A tryptophan on one of the helices of the target, a DUF5069 domain-containing protein from Planctomycetota, lies at the centre of the site bound in these models by an antibody Fv. All structures here are computed, and each design is judged by prediction, with no affinity measured.

Target sequence: MPRRQLRERFEALARTWRNECRFSSSMTEIAMHPAYQQIIGMGRDAVEFLLQELDRQPDHWFWALCAITGEDPVPPEDKGDLAAMAKVWLHWGKEHHYV

Starting Fv sequences: VH: QVQLVQSGAEVKKPGSSVKVSCKASGGTIRIYIISWVRQAPGQGLEWMGWILRFFDATNYAQKFQGRVIITADESSNTAYMELNSLKSEDTAVYYCAKIRFAPAGDSGGGGPVGLDIWGQGTMVTVSS VL: DIVLTQTPLSLPVSLGDQASISCRSSQSLLNSDGNTYLHWYLQKPGQSPKLLIYKVSNRFSGVPDRFSGSGSGTDFTLKISRVEAEDLGVYFCSQDVQGPTYTFGAGTKLELK

A model of the two together, with the target as the first chain:
């Protein structure tokens, strides 16, 4: 699939997820939402897009990145700090040539 | 390459509890959704619940709500299922299993695609 | 809860036969994402269940092409074009249309006549 079509698909799914989870305080509901799960299902094609979203605005994409990559690079002291977690993943993305 | 290895068979009395372990290798339990599924002798499969340690999130089947506790220990890379107030009908093989997410290269656009890695099962017998 | 009804519960066959197993759901398994969340597992004697078919018709890695899945909405079928000895066991359909909250059919035992 061309990269433009992959981006359009990602953005449609992310938009659906944001609209339906906008006021949820439940991490289960947020992460188990079908659109979130479909973004995970895009696999490594979604990694660059997820990292770009974290760079624009930290959000609950961290588990999606873990699920896609099989990696968990955030150290214990940064867990719960969205800005710190985003920085860790953006650094990871540079090291692995996603950004 | 991910493997799930469960604890050994147990014999229990009615009214007691059992705690079955499920150790992951070749992967990190923290990032997996680990489901527990049981099978009574000669019967079908019954989903009990899941845990995602990443968020400390659990979800239990209504039938087991109040009797089942599913946990995970990140340092030992092990998930646990504890079933309380055992009855003879709880005699079953208990399995842990991991959800698979199909990669984008697969047809159908990916997403959750069932339970791809199963533990070997743990026989729990409840008898007087 | 979504109930899955499998028929038949027992399917005696000779090796080389075609086999067909039905799974009917009490509710549509079509998600708003356009996917249908119906899967098939095979449990061989003494073994854990193994994923066979996912999302109606997609064969899991290593599954021979004699296995095929079809259906939509609430009615689904698993077919085996030529039964081999290694295919004997119990087949389960399952669903997770509303996330990883599974239900399973009661199973269909594929066994020799």
């Amino acid at each position: 699939m061309p990269r433009r079509q992959l981006r359009e698909r990602f953005e449609a799914l992310a938009r659906t997820w944001r609209n339906e989870c906008r006021f949820s305080s439940s991490m289960t509901e947020i992460a188990m939402h079908p659109a979130y799960q479909q973004i995970i299902g895009m696999g490594r094609d979604a990694v660059e897009f997820l990292l770009q979203e974290l760079d624009r605005q930290p959000d609950h994409w961290f588990w999606a990145l873990c699920a896609i990559t099989g990696e968990d690079p955030v150290p214990p002291e940064d867990k719960g700090d969205l800005a710190a977690m985003a920085k860790v993943w953006l650094h990871w993305g540079k090291e692995h040539h996603y950004v | 390459q991910v493997q799930l290895v469960q604890s050994g068979a147990e014999v229990k009395k009615p009214g007691s509890s059992v705690k079955v372990s499920c150790k992951a290798s070749g992967g990190t339990i923290r990032i997996y959704i680990i489901s527990w599924v049981r099978q009574a002798p000669g019967q079908g499969l019954e989903w009990m619940g899941w845990i995602l340690r990443f968020f400390d999130a659990t979800n239990y089947a209504q039938k087991f709500q109040g009797r089942v506790i599913i946990t995970a220990d990140e340092s030992s890379n092990t998930a646990y299922m504890e079933l309380n107030s055992l009855k003879s009908e709880d005699t079953a093989v208990y399995y842990c299993a991991k959800i698979r997410f199909a990669p984008a290269g697969d047809s159908g656009g990916g997403g959750p695609v069932g339970l791809d890695i199963w533990g070997q099962g743990t026989m729990v017998t409840v008898s007087s | 809860d979504i109930v899955l009804t499998q028929t038949p519960l027992s399917l005696p066959v000779s090796l080389g036969d075609q086999a067909s197993i039905s799974c009917r759901s009490s509710q549509s398994l079509l998600n708003s994402d356009g996917n249908t969340y119906l899967h098939w597992y095979l449990q061989k004697p003494g073994q854990s269940p193994k994923l066979l078919i996912y999302k109606v018709s997609n064969r899991f890695s290593g599954v021979p092409d004699r296995f095929s899945g079809s259906g939509s909405g609430t009615d689904f079928t698993l077919k085996i074009s030529r039964v081999e000895a290694e295919d004997l066991g119990v087949y389960f359909c399952s669903q997770d249309v509303q996330g990883p909250t599974y239900t399973f059919g009661a199973g269909t035992k594929l066994e020799l006549k």

The prefixes H: and L: mark the binder's heavy and light chains, each numbered sequentially rather than by an antibody convention. Residues without a prefix belong to the target.

In the starting model, Trp63 is surrounded by H:Ile33 from CDR-H1, H:Leu52, H:Phe54 and H:Phe55 from CDR-H2, and H:Phe101 from CDR-H3, and it forms a hydrogen bond with the backbone of H:Ile31. The nonpolar surface continues across Met27, Thr28 and Met32. At one edge, CDR-H1 reaches the loop residues Asp72 and Lys79. At another, CDR-H3 and CDR-L1 meet Pro34, Gln37 and Gln38. Each design is built on the best design so far, initially the starting Fv.

In silico, the affinity of the H:R30T design declines relative to the starting Fv. H:Arg30 in CDR-H1 forms a salt bridge with Asp72 and lies against Lys79, despite their shared positive charge. Threonine is short and neutral, and makes no persistent contact with the target. The salt bridge and packing appear to be worth more than any relief from repulsion by Lys79.

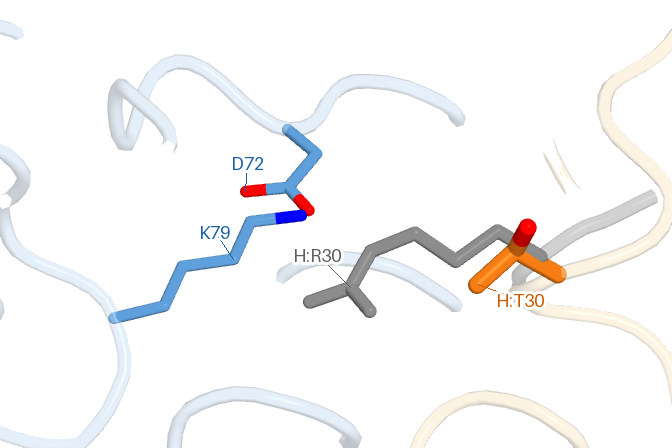
H:R30T is shown with Asp72 and Lys79, with the old side chain in gray, the new one in orange and target residues in blue. Here and below, any dashes link polar atoms that lie close in one sampled model; the text goes by what most predictions agree on, which may be fewer bonds.

For H:R30Q, predicted binding is weaker than in the best design so far. Glutamine retains more of arginine's length and can donate hydrogen bonds, but it has no charge to pair with Asp72. The complex cannot be modelled reliably, so its contacts are unknown. Taken with the threonine result, this suggests that polarity alone does not replace the positive charge. H:Arg30 stays.

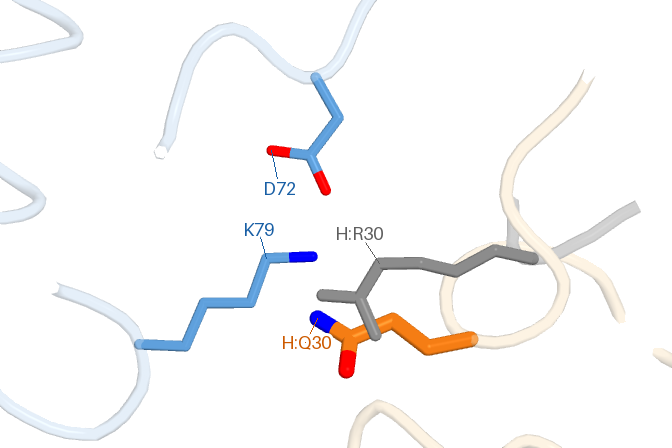
H:R30Q is shown with Asp72 and Lys79.

The H:L52S design is expected to grip the target far more loosely than before. H:Leu52 in CDR-H2 rests against the indole ring of Trp63, whereas the serine design has no dependable placement on the target. A small hydroxyl side chain probably leaves a gap where leucine fits the ring, and the mutation is discarded.

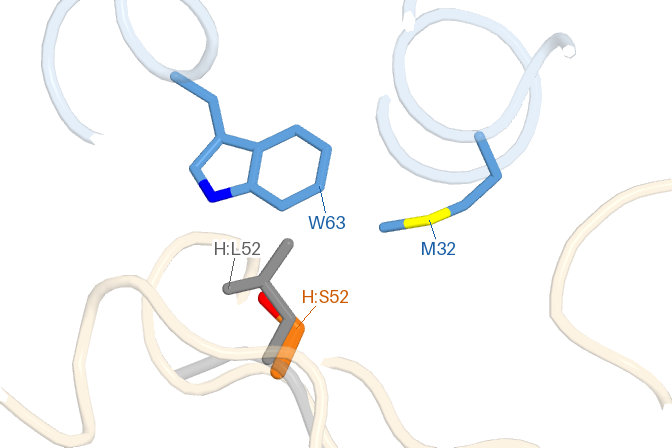
H:L52S is shown with Met32 and Trp63.

With H:F54L in place, the binder is predicted to underperform the best design so far by a wide margin. H:Phe54, also in CDR-H2, lies against Phe62, Trp63 and Cys66. The binding mode with leucine is uncertain. Because leucine is also hydrophobic, the loss suggests that this aromatic patch needs the size or flat face of a ring. Phenylalanine is retained.

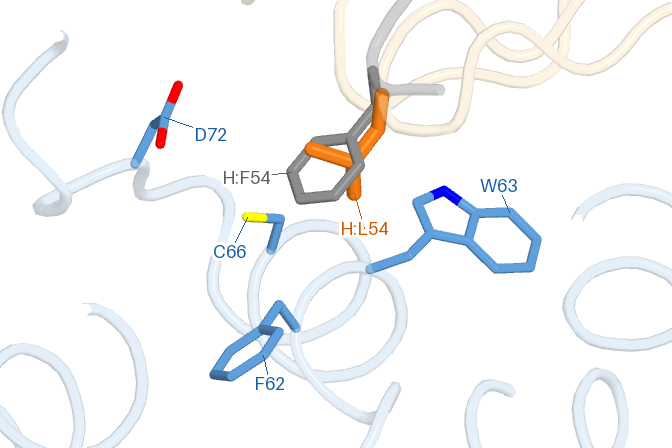
H:F54L is shown with Phe62, Trp63, Cys66 and Asp72.

The computed affinity of the H:P112N design improves over the best design so far. H:Pro112 in CDR-H3 packs against Gln37, while asparagine only grazes it, and H:Ala104 loses its contact with Met42. These changes do not explain the gain. Removing proline's backbone constraint may let this glycine-rich loop settle more favorably, though that is conjecture. H:P112N is carried forward.

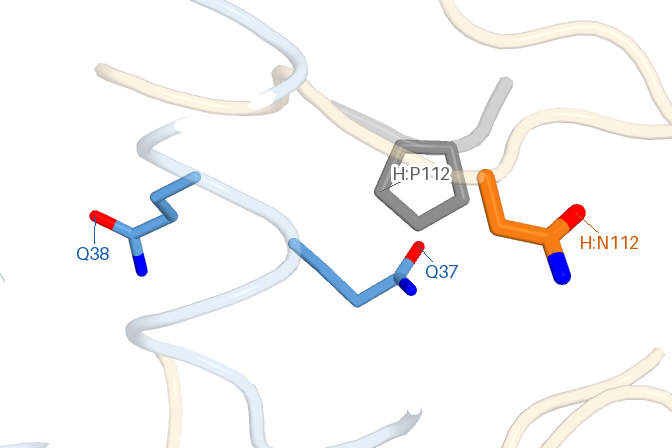
H:P112N is shown with Gln37 and Gln38.

L:N31H gives weaker predicted binding than the best design so far, which now contains H:Asn112. L:Asn31 in CDR-L1 touches Pro34 in the starting model but has no lasting target contact in this background, and histidine has none either. The contacts therefore offer no reason for the decline, and asparagine is kept.

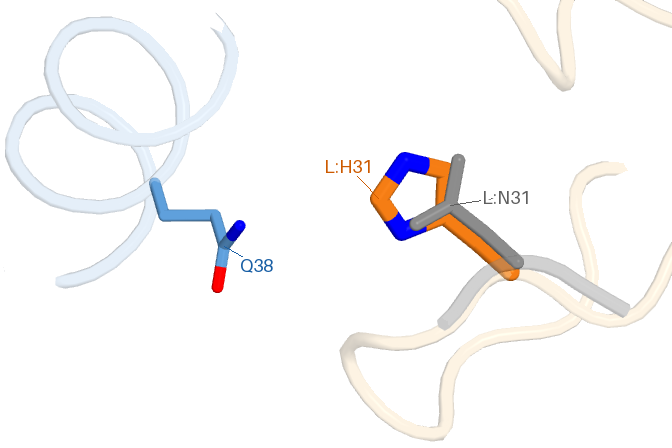
L:N31H is shown with Gln38, with the previous binder superimposed on the new pose.

The modelled grip of the H:L52Q+H:N112L design is much looser than before. One mutation puts a polar amide in place of the leucine against Trp63, and the other puts a hydrophobic side chain in place of the asparagine beside Gln37. No trustworthy bound structure emerges. Disturbed packing on Trp63 would agree with the H:L52S result, but the two effects cannot be separated, and neither mutation is adopted.

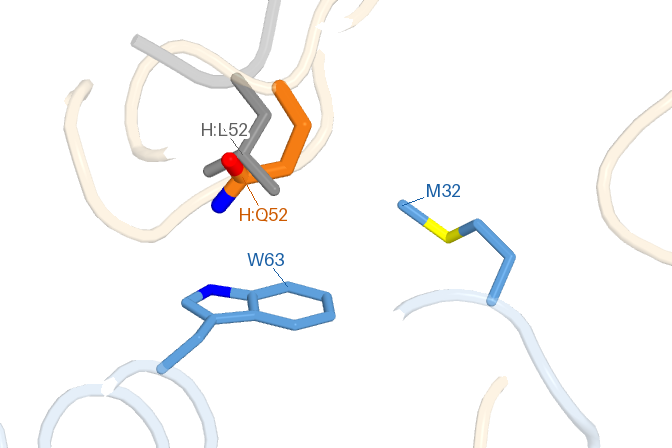
H:L52Q, from the H:L52Q+H:N112L design, is shown with Met32 and Trp63.

With H:A57L+L:Q98S in place, the binder is predicted to outperform the best design so far by a large margin. H:Ala57 in CDR-H2 scarcely reaches Thr28, whereas leucine packs against both Met27 and Thr28. In CDR-L3, neither L:Gln98 nor its serine replacement is in regular contact with the target. Elsewhere, H:Ile31 loses its contact with Asp72.

Leucine suits the methionine side chain and threonine methyl group, so wider nonpolar coverage is a plausible source of the gain. Neither mutation is tested alone, however, and an indirect contribution from serine remains possible. Both are carried forward with H:P112N.

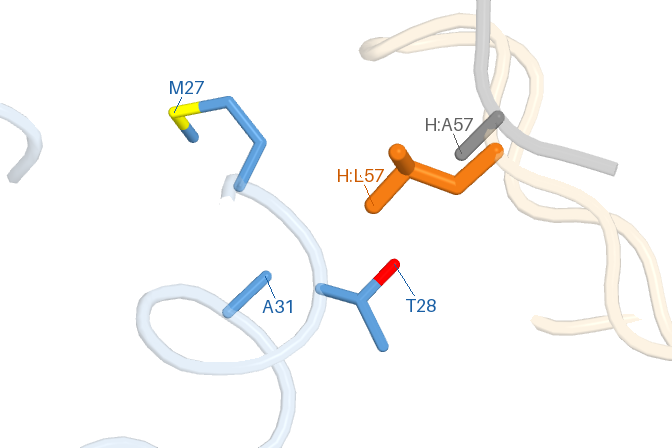
H:A57L, from the H:A57L+L:Q98S design, is shown with Met27, Thr28 and Ala31.

In silico, the affinity of the L:P100L design falls steeply relative to this new best design. L:Pro100 in CDR-L3 has no consistent target contact in this background, while leucine packs against Met32. An added hydrophobic contact is thus not enough to improve the prediction. Proline may hold the loop in a useful shape, or leucine may crowd the heavy-chain residues already on Met32. Proline remains.

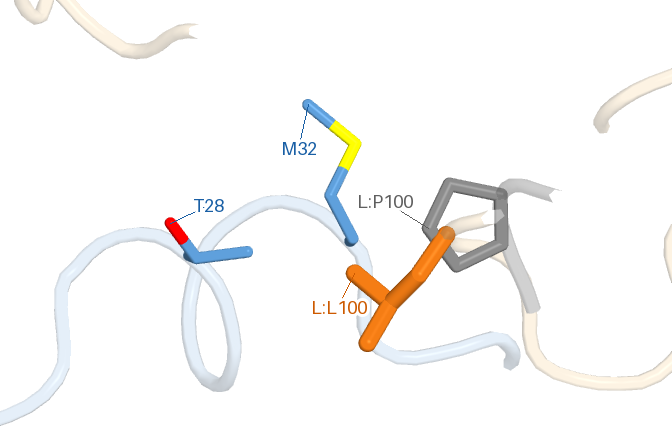
L:P100L is shown with Thr28 and Met32.

L:N31H, now in the background containing H:Leu57 and L:Ser98, gives much weaker predicted binding than the best design so far. Here histidine rests on Pro34, where asparagine makes no stable contact. H:Ile31 also regains Asp72, and H:Ala104 forms a backbone hydrogen bond with Gly41. These additions do not account for the loss. Histidine is disfavored in both backgrounds, perhaps because asparagine better supports the shape of CDR-L1, and it is again discarded.

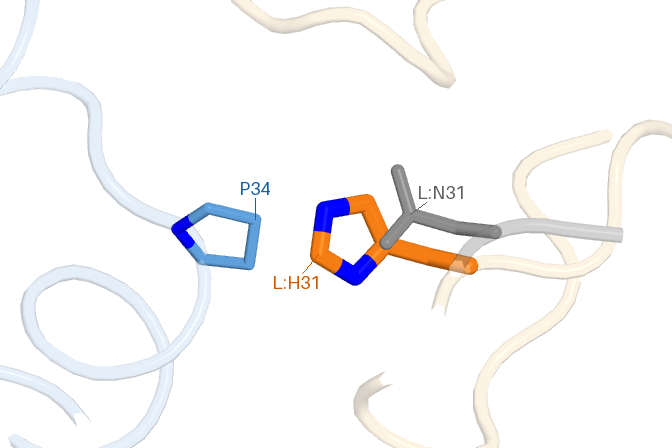
L:N31H is shown with Pro34.

The H:I99T design is expected to hold the target far less tightly than before. Neither isoleucine nor threonine at this position, at the base of CDR-H3, maintains contact with the target, so the effect is presumably indirect. The smaller, more polar threonine may weaken the internal packing that positions the loop and its Trp63 contact, H:Phe101. Isoleucine is kept.

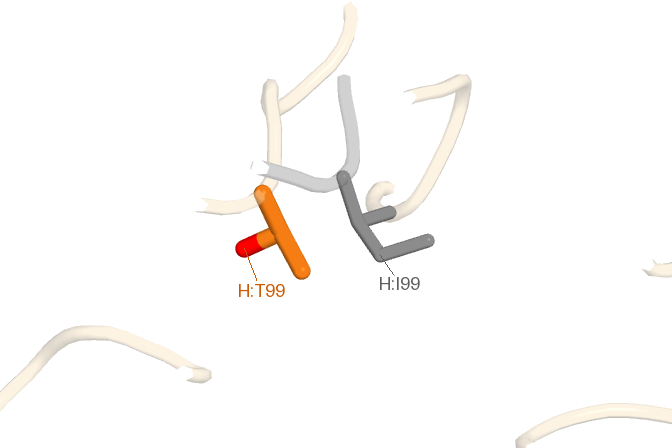
H:I99T is shown alone, as no target residue is close enough to be drawn.

With H:L52E in place, the binder is predicted to fall well short of the best design so far. In this background H:Leu52 packs against Met32 as well as Trp63. The glutamate design yields no reliable complex. Burying a carboxylate between these largely nonpolar side chains would probably cost hydration without supplying a charged partner, and the mutation is not retained.

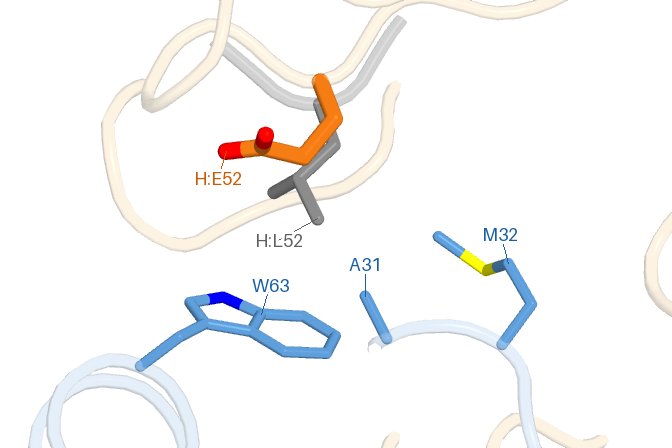
H:L52E is shown with Ala31, Met32 and Trp63, with the variant superimposed on the earlier design's pose.

The computed affinity of the H:G110T design declines relative to the best design so far. H:Gly110 in CDR-H3 only brushes Gln38, whereas threonine packs against Gln37. H:Phe101 loses Gln37 and gains Ala67, L:Asp33 loses Pro34, and H:Ile31 regains Asp72. The branched side chain seems to displace existing contacts, and it may also restrict backbone conformations open to glycine. Glycine stays.

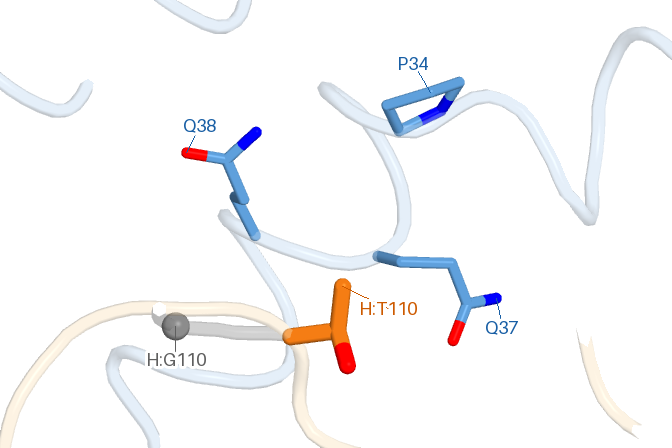
H:G110T is shown with Pro34, Gln37 and Gln38.

For H:L52F+L:D33W, predicted binding is far weaker than in the best design so far. Phenylalanine keeps leucine's contacts with Met32 and Trp63. In CDR-L1, L:Asp33 touches Pro34, and tryptophan extends this to Thr16, His33 and Ala35. H:Ile31 picks up Asp72 and H:Ala104 picks up Met42, but H:Ile33 loses Trp63, and H:Trp50 loses both Thr28 and Met32.

The added bulk may push the binder off its central contacts in exchange for peripheral ones. Which mutation is responsible is unresolved, and both are dropped.

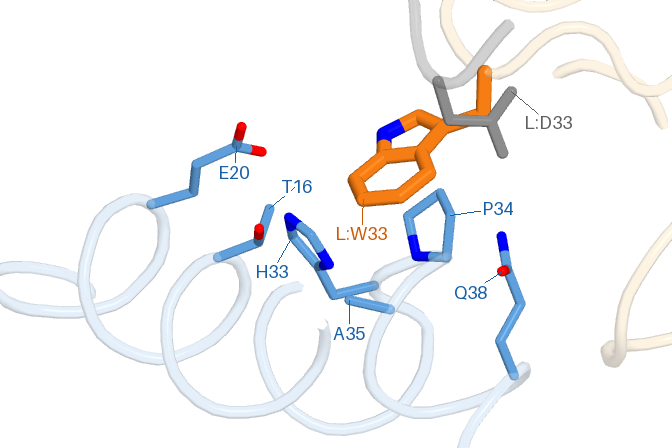
L:D33W, from the H:L52F+L:D33W design, is shown with Thr16, Glu20, His33, Pro34, Ala35 and Gln38.

The modelled grip of the H:L52I design is much looser than before. Isoleucine still touches Trp63 but lacks leucine's contact with Met32. The two side chains match in size and are similarly hydrophobic, but isoleucine branches closer to the backbone. Along with the other mutations at this position, this suggests that the site selects for leucine's shape as well as its nonpolar character. H:Leu52 is retained.

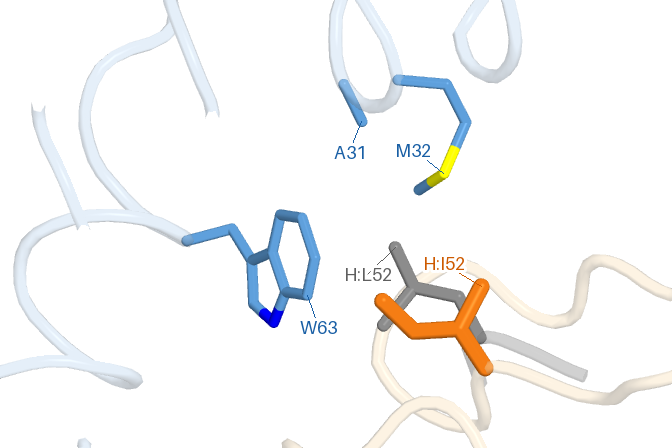
H:L52I is shown with Ala31, Met32 and Trp63.

The best design overall is H:A57L+H:P112N+L:Q98S. It is predicted to bind far better than the starting Fv, and its interface is modelled with confidence.

Final Fv sequences: VH: QVQLVQSGAEVKKPGSSVKVSCKASGGTIRIYIISWVRQAPGQGLEWMGWILRFFDLTNYAQKFQGRVIITADESSNTAYMELNSLKSEDTAVYYCAKIRFAPAGDSGGGGNVGLDIWGQGTMVTVSS VL: DIVLTQTPLSLPVSLGDQASISCRSSQSLLNSDGNTYLHWYLQKPGQSPKLLIYKVSNRFSGVPDRFSGSGSGTDFTLKISRVEAEDLGVYFCSQDVSGPTYTFGAGTKLELK

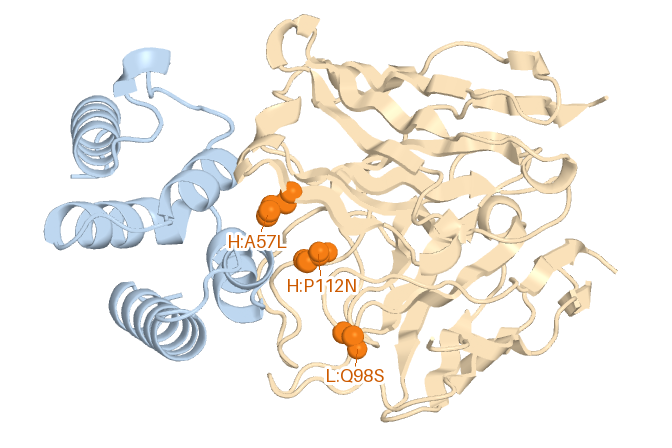
The final complex is shown with the target in pale blue, the binder in pale orange and the side chains that differ from the start as orange spheres.

For this target, the predictions favor a closely fitted hydrophobic surface around Trp63, supplied mainly by the heavy chain. They favor leucine at H:52, against Met32 and Trp63, and an aromatic ring at H:54, against Phe62, Trp63 and Cys66. H:Ile31, H:Ile33, H:Trp50, H:Phe55 and H:Phe101 complete this surface in the model, although none is varied. Leucine at H:57 extends it over Met27 and Thr28, and is favored in combination with serine at L:98. At the edge, positively charged arginine is preferred at H:30, opposite Asp72.

In the supporting loops, the predictions favor isoleucine at H:99, glycine at H:110, asparagine at H:112 and L:31, and proline at L:100, even though these residues touch the target little or not at all. They disfavor small, polar, charged or differently branched side chains at H:52, neutral replacements at H:30, and extra bulk that adds peripheral contacts while disturbing the packing around Met32 and Trp63.